Q: The target is a DUF904 domain-containing protein from Alcaligenaceae, possibly just one domain: MQDNDYRRLIAQLQEVINDTVKTIDDFEARGMNGELQAEYEQLHAILQKATADQRRYQHALLESVRNQNREGEQGRTDPEI

The starting binder is a nanobody: QVQLVESGGGSVQAGGSLRLSCAASGSISGILFIGWYRQAPGKQRELVAAILPLGIIKYADFVKGRFTISRDNAKNTVYLQMNSLKPEDTAVYYCKAEPSRSYPSDDEGDYWGQGTQVTVSS

Here is the predicted structure of the unmutated complex.
């Protein structure tokens, strides 16, 4: 998976996270979390999974960037004789 | 503001099928909940099925897999496919939309359609 794939997935997950938080806030403001308790719990499960997935892709992107920088620094070393 | 228009009601024999449509016009941004309620004579209005954000769908227990709610965003229309209809499904069916309170809007109330009659004969 290339760096731009990771960036795209991270951005898509941010949209899911934002939409889920807004929906949870609306449920709580309207008092719907009691009548629709199962759906409210499903929203929290969606949020937890989206957040965890995003963290994994963020860590993978950081490792990929570190590896590219390390390879670039090695390539800048002048060869001896 | 939102206007909701139901269609597709009618009379069928028990075991038959009907497809209800709810066409929304006007601004539908910020809708938290859109779905179907029904009211039989002498009874309270009750939830049948609803679509919530993030693809979450709620069905009332009495539906028992007989009805399917769906949405066509290009047409701003919500459908209720009703199969295996029973006489006890006889009611006026209403479409409802509940605005999200997180959007900046002056719309504080829920929106209801005028209703469409469904009659199921034994």
């Amino acid at each position: 998976m290339q760096d731009n794939d990771y960036r795209r997935l991270i951005a898509q997950l941010q949209e899911v996270i934002n939409d889920t938080v807004k929906t949870i806030d609306d449920f709580e403001a309207r008092g719907m979390n009691g009548e629709l308790q199962a759906e409210y719990e499903q929203l929290h499960a969606i949020l937890q999974k989206a957040t965890a997935d995003q963290r994994r892709y963020q860590h993978a992107l950081l490792e990929s960037v570190r590896n590219q920088n390390r390879e670039g620094e090695q390539g800048r070393t002048d060869p001896e004789i | 503001q939102v206007q909701l228009v139901e269609s597709g009601g009618g009379s069928v024999q028990a075991g038959g099928s009907l497809r209800l449509s709810c066409a929304a016009s006007g601004s539908i941004s910020g809708i938290l909940f859109i779905g179907w309620y029904r009211q039989a004579p002498g009874k309270q209005r009750e939830l049948v099925a609803a679509i919530l954000p993030l693809g979450i769908i709620k069905y009332a227990d009495f539906v028992k897999g007989r009805f399917t709610i769906s949405r066509d965003n290009a047409k701003n229309t919500v459908y209720l496919q009703m199969n295996s209809l029973k006489p006890e499904d006889t009611a006026v069916y209403y479409c409802k939309a509940e605005p999200s309170r997180s959007y900046p809007s002056d719309d504080e109330g829920d929106y209801w359609g005028q209703g469409t009659q469904v009659t199921v004969s034994s």

How does it sit?

A: All structures and outcomes here are computed from models of the interface, not measured. Numbering is sequential along each chain, without an antibody scheme.

The nanobody lies against a mostly helical surface. In CDR1, L32 and F33 cover target D26, F27 and M32. In CDR2, L52, P53, L54 and I56 meet a patch including target T20, T23, F27 and L43, while K58 forms a salt bridge with target E39. In CDR3, E98 and D110 both pair with target R30.

Q: Does S to R at both positions 100 and 102 improve binding over the start?

A: Yes, predicted binding improves. S100 hydrogen-bonds to target D26, whereas the longer, positive R100 forms salt bridges with target D19 and D26 and a hydrogen bond to T23, despite the nearby positive K22. R102 loses the serine's contact with target K22. Position 100 looks responsible, though neither mutation is tested alone. This variant becomes the template, the design that subsequent mutations build on.

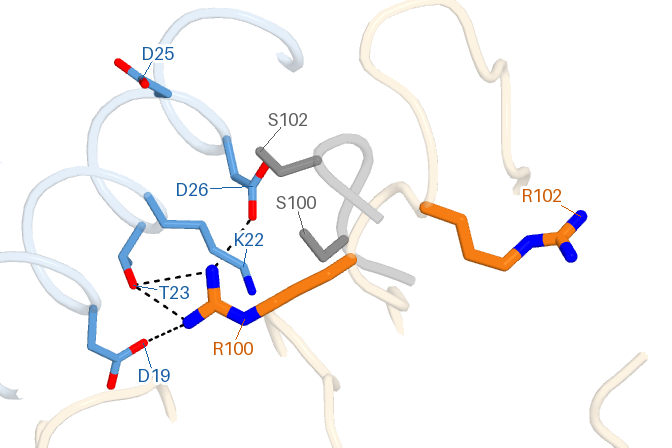
S to R at positions 100 and 102, with old side chains gray, new ones orange, and target D19, K22, T23 and D26 blue. In every panel, a dashed line is a polar contact in that particular model; a bond that most other predictions lack is treated as absent in the text.

Q: Do L to Y at position 32 and I to V at position 56 strengthen or weaken the complex?

A: They weaken the predicted complex greatly, leaving no reliable pose. In the template, L32 rests against target D26, F27, R30 and M32, and I56 against target E39, Q42, L43 and I46. Tyrosine may crowd its site, or valine may underfill the other.

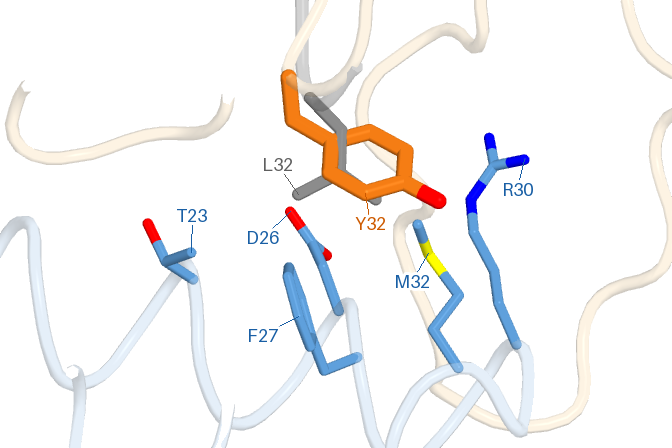
L to Y at position 32, overlaid on the template's pose near target D26, F27 and M32.

Q: What does L to I at position 54 do?

A: It impairs predicted binding. The side chain shifts from target D19 and T20 to T20, L43 and I46, and binder R100 loses its bridge to target D19. With size unchanged, branching seems to matter.

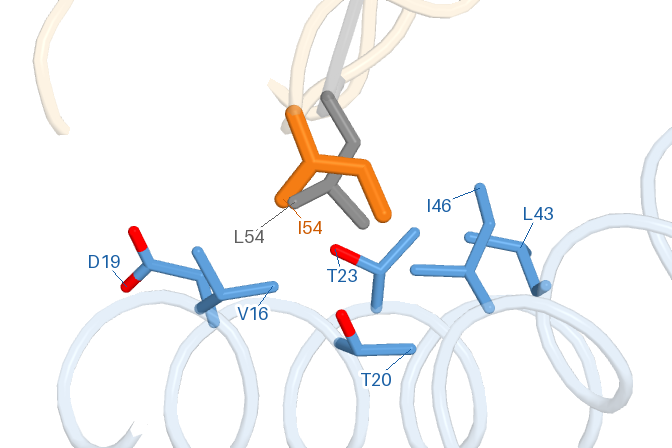
L to I at position 54, near target D19, T20, L43 and I46.

Q: Would skipping P to F at position 53 with K to L at position 58 mean missing a better binder?

A: No, predicted binding falls sharply, and the binder has no dependable placement. Phenylalanine may not fit where P53 meets target T23, and leucine cannot keep K58's salt bridge to target E39.

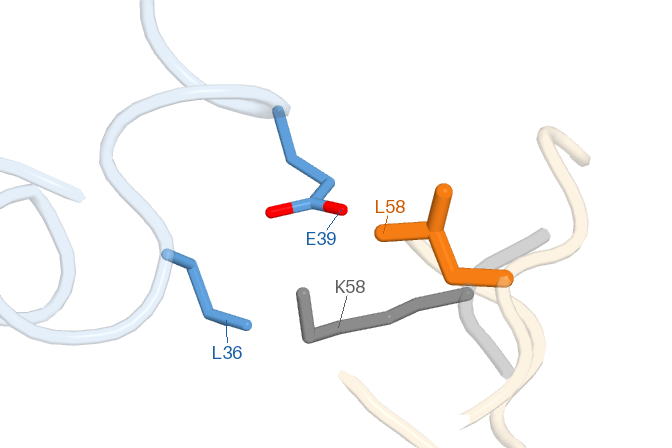
K to L at position 58, overlaid on the template's pose near target L36 and E39.

Q: Should L to Y at position 32 with R to F at position 101 help engagement?

A: No, it is expected to hinder engagement severely. Although it removes R101's positive charge from beside target R30, no trustworthy pose emerges. Both variants carrying Y32 fare this way, which casts suspicion on replacing the leucine against target F27.

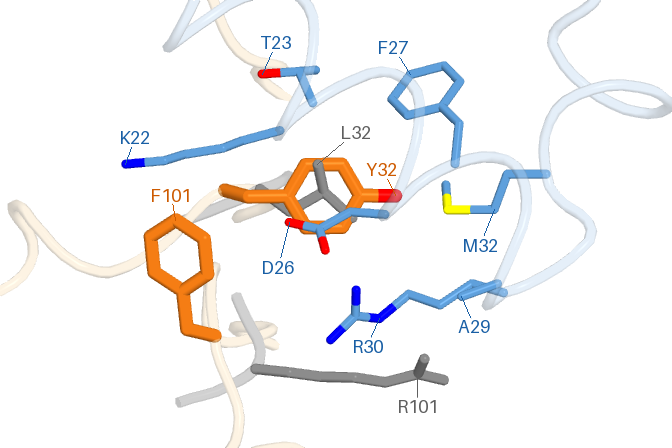
L to Y at position 32 and R to F at position 101, near target D26, F27 and R30.

Q: Compared with the template, does D to P at position 110 improve binding?

A: Yes, modelled binding improves, and this becomes the template. Proline gives up the salt bridge to target R30 and makes no lasting contact itself. However, binder R101 gains a salt bridge with target D26 and a backbone hydrogen bond to K22, so proline may help by reshaping the loop.

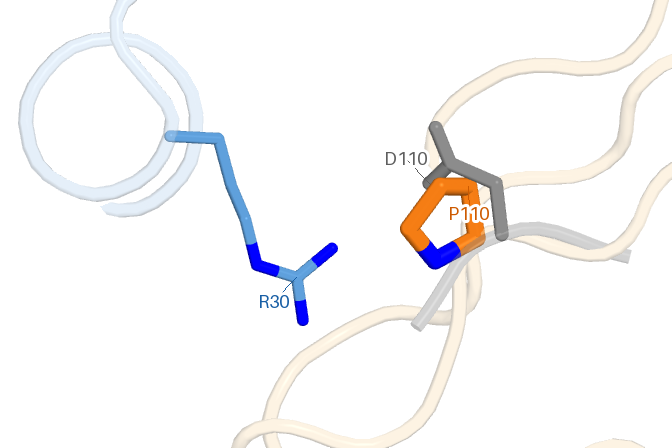
D to P at position 110, near target R30.

Q: Do F to L at position 33 and E to I at position 98 strengthen or weaken the complex?

A: They strengthen it in the prediction, and both carry forward. L33 keeps contact with target M32 but loses L36. I98 trades a salt bridge with target R30 for packing against R30 and M32, while binder E108 gains a backbone hydrogen bond to that arginine. Isoleucine plausibly suits methionine and the arginine's hydrocarbon stem.

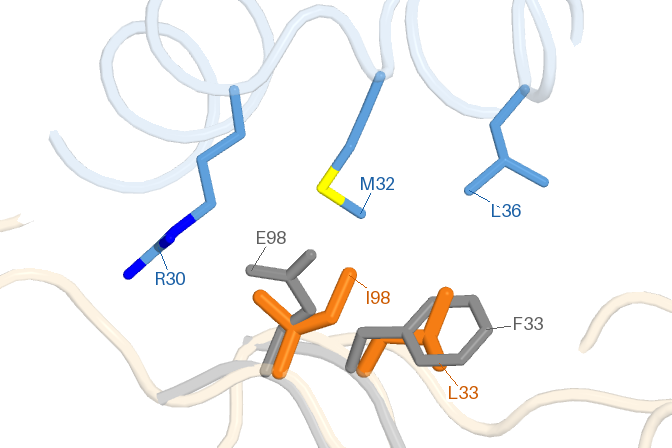
F to L at position 33 and E to I at position 98, near target R30, M32 and L36.

Q: What happens with L to N at position 54 and I to Q at position 56?

A: Predicted binding suffers badly. N54 leaves target T20 and only grazes D19 and I46. Q56 keeps target Q42 and gains I46 but loses E39 and L43, and binder L52 comes off target F27. Polar amides seem poorly matched to this partly hydrophobic patch.

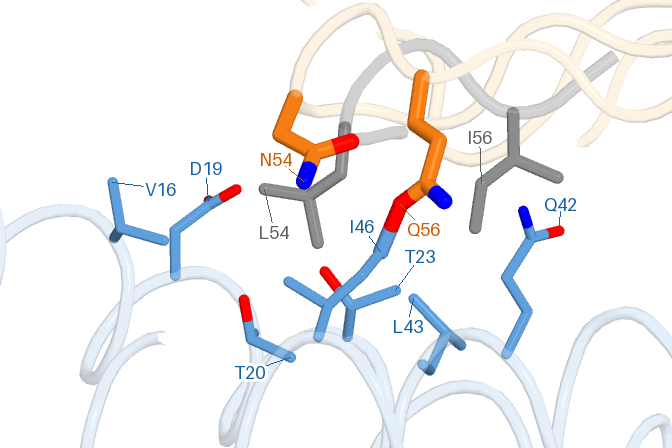
L to N at position 54 and I to Q at position 56, near target T20, Q42, L43 and I46.

Q: Would leaving out L to H at position 32 mean missing a better binder?

A: No, computed binding is far worse, with no credible pose. This single mutation suggests that the polar ring cannot replace leucine's fit against target D26, F27 and M32.

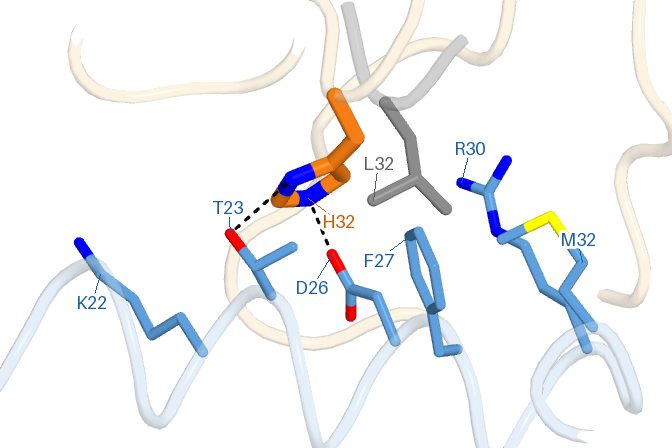
L to H at position 32, near target D26, F27 and M32.

Q: Would you expect L to F at position 33 with L to Y at position 54 to help?

A: No, predicted engagement is about the same, so the template stays. F33 regains target L36. Y54 keeps target T20, hydrogen-bonds to D19 and T23, and reaches L43 and I46. These added contacts do not explain the level result.

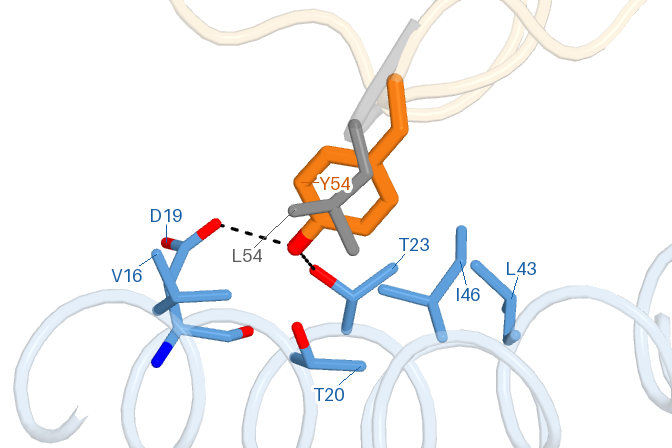
L to Y at position 54, near target D19, T20, T23, L43 and I46.

Q: Does I to L at position 56 improve on the template?

A: No, predicted binding is on a par, and I56 stays. Leucine loses target E39 but still covers Q42 and L43, which may be the more useful contacts.

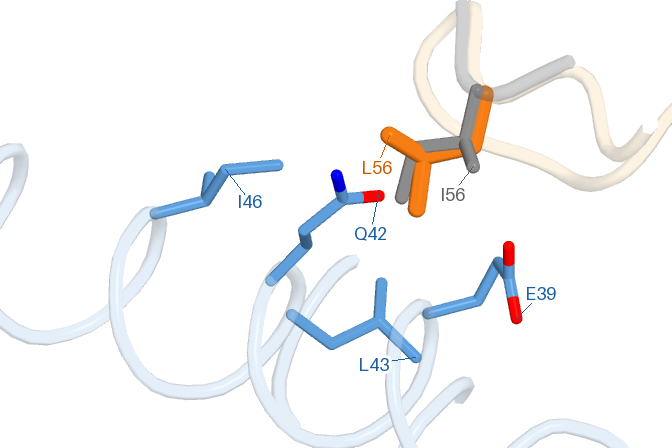
I to L at position 56, near target E39, Q42 and L43.

Q: Is the complex stronger or weaker with L to V at position 33 and K to S at position 58?

A: It is modelled as weaker. V33 touches target F27 instead of M32, which binder L32 also loses. S58 replaces the salt bridge to target E39 with a hydrogen bond and no longer reaches L36. Either shortened side chain could be responsible.

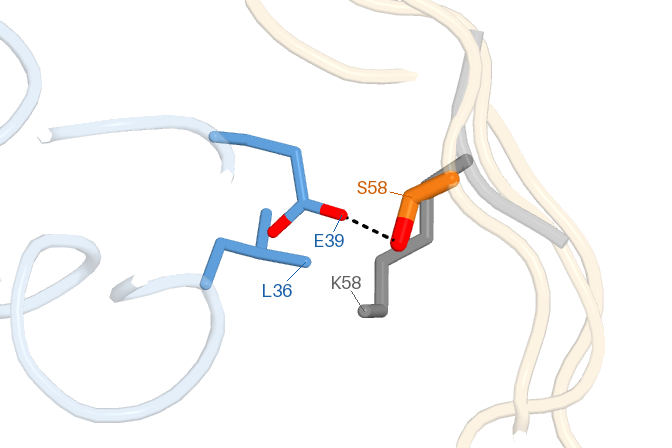
K to S at position 58, near target L36 and E39.

Q: Explain the effect of I to E at position 98 with E to D at position 108.

A: The pair impairs predicted binding. E98 restores the salt bridge to target R30 but loses M32, while D108 keeps the backbone bond to target R30. Binder Y37 loses a hydrogen bond to target E35, and binder R101 its bridge to target D26. Packing may be worth more than charge at position 98.

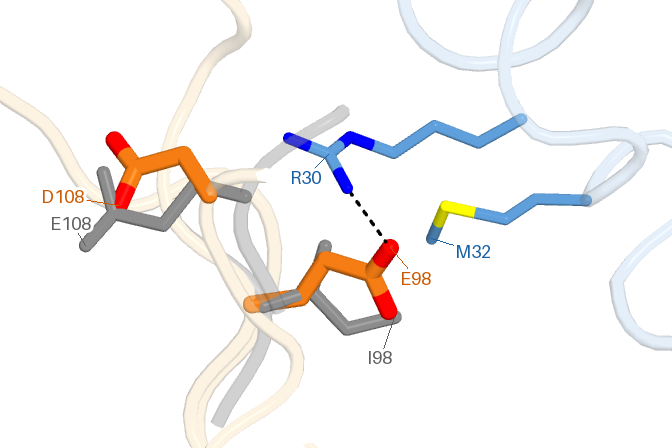
I to E at position 98 and E to D at position 108, near target R30 and M32.

Q: Would passing over L to I at position 32 with P to A at position 99 forfeit a better binder?

A: No, predicted binding declines. I32 keeps target D26 and M32 but loses F27. A99 preserves the backbone bond to target R30, yet binder R101 loses its bridge to target D26 and approaches the positive R30. Poorer packing or a looser loop could explain it.

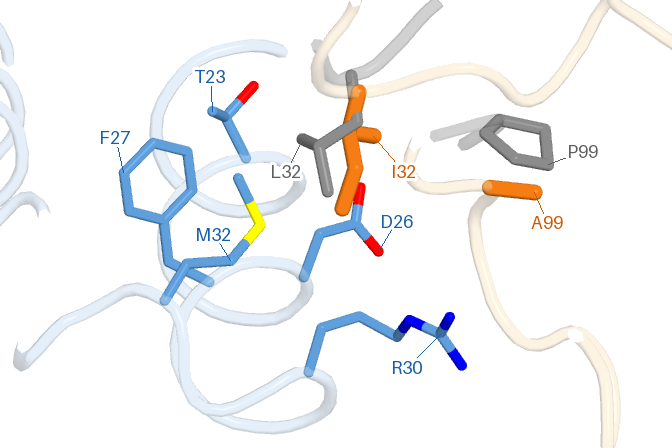
L to I at position 32 and P to A at position 99, near target D26, F27, R30 and M32.

Q: Should R to F at position 100 with R to S at position 101 help engagement?

A: No, it is predicted to hinder it. F100 lies against target K22, T23 and D26, and S101 makes a backbone hydrogen bond to target D26. These apparently cannot replace the arginines' salt bridges to target D19 and D26.

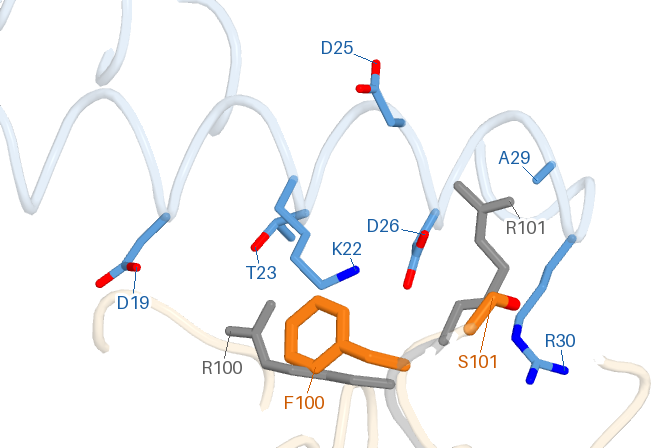
R to F at position 100 and R to S at position 101, near target D19, K22, T23 and D26.

Q: Does L to K at position 32 with P to N at position 53 improve on the template?

A: No, modelled binding drops steeply, and the pose is uncertain. Lysine would put a charge where leucine meets target F27 and M32, while asparagine removes the rigid ring beside target T23. Their effects cannot be separated.

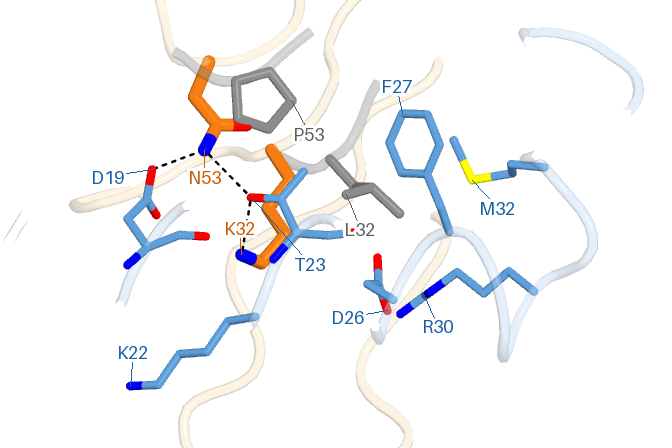
L to K at position 32 and P to N at position 53, near target T23, F27 and M32.

Q: Which design is best overall?

A: The one combining F to L at position 33, E to I at position 98, S to R at positions 100 and 102, and D to P at position 110. Its predicted binding is far better than the start's, with a confidently modelled interface.

Its sequence is: QVQLVESGGGSVQAGGSLRLSCAASGSISGILLIGWYRQAPGKQRELVAAILPLGIIKYADFVKGRFTISRDNAKNTVYLQMNSLKPEDTAVYYCKAIPRRRYPSDDEGPYWGQGTQVTVSS

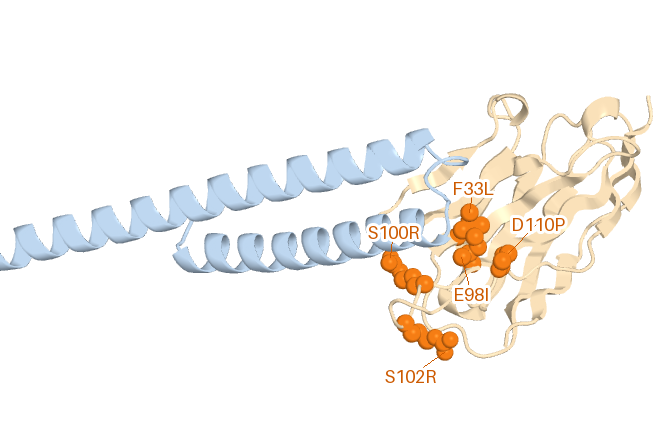
The final complex, with the target pale blue, the binder pale orange and side chains that differ from the start as orange spheres.

Q: What does this target want from a binder?

A: The predictions favor a hydrophobic center with charged partners around it. Binder L32, L33, L52 and I98 cover the area around target F27 and M32, while P53, L54 and I56 extend the packing to target T20, T23 and L43. Leucine is tolerated at position 56, as is tyrosine at 54 alongside F33. Long, positive side chains at binder positions 58, 100 and 101 pair with target E39, D19 and D26, respectively. Target R30 appears well served by packing and backbone hydrogen bonds, with proline preferred over aspartate at binder position 110.

The predictions argue against replacing L32, using isoleucine at 54, putting polar amides at both 54 and 56, or removing those positive charges, though much of that evidence comes from paired mutations.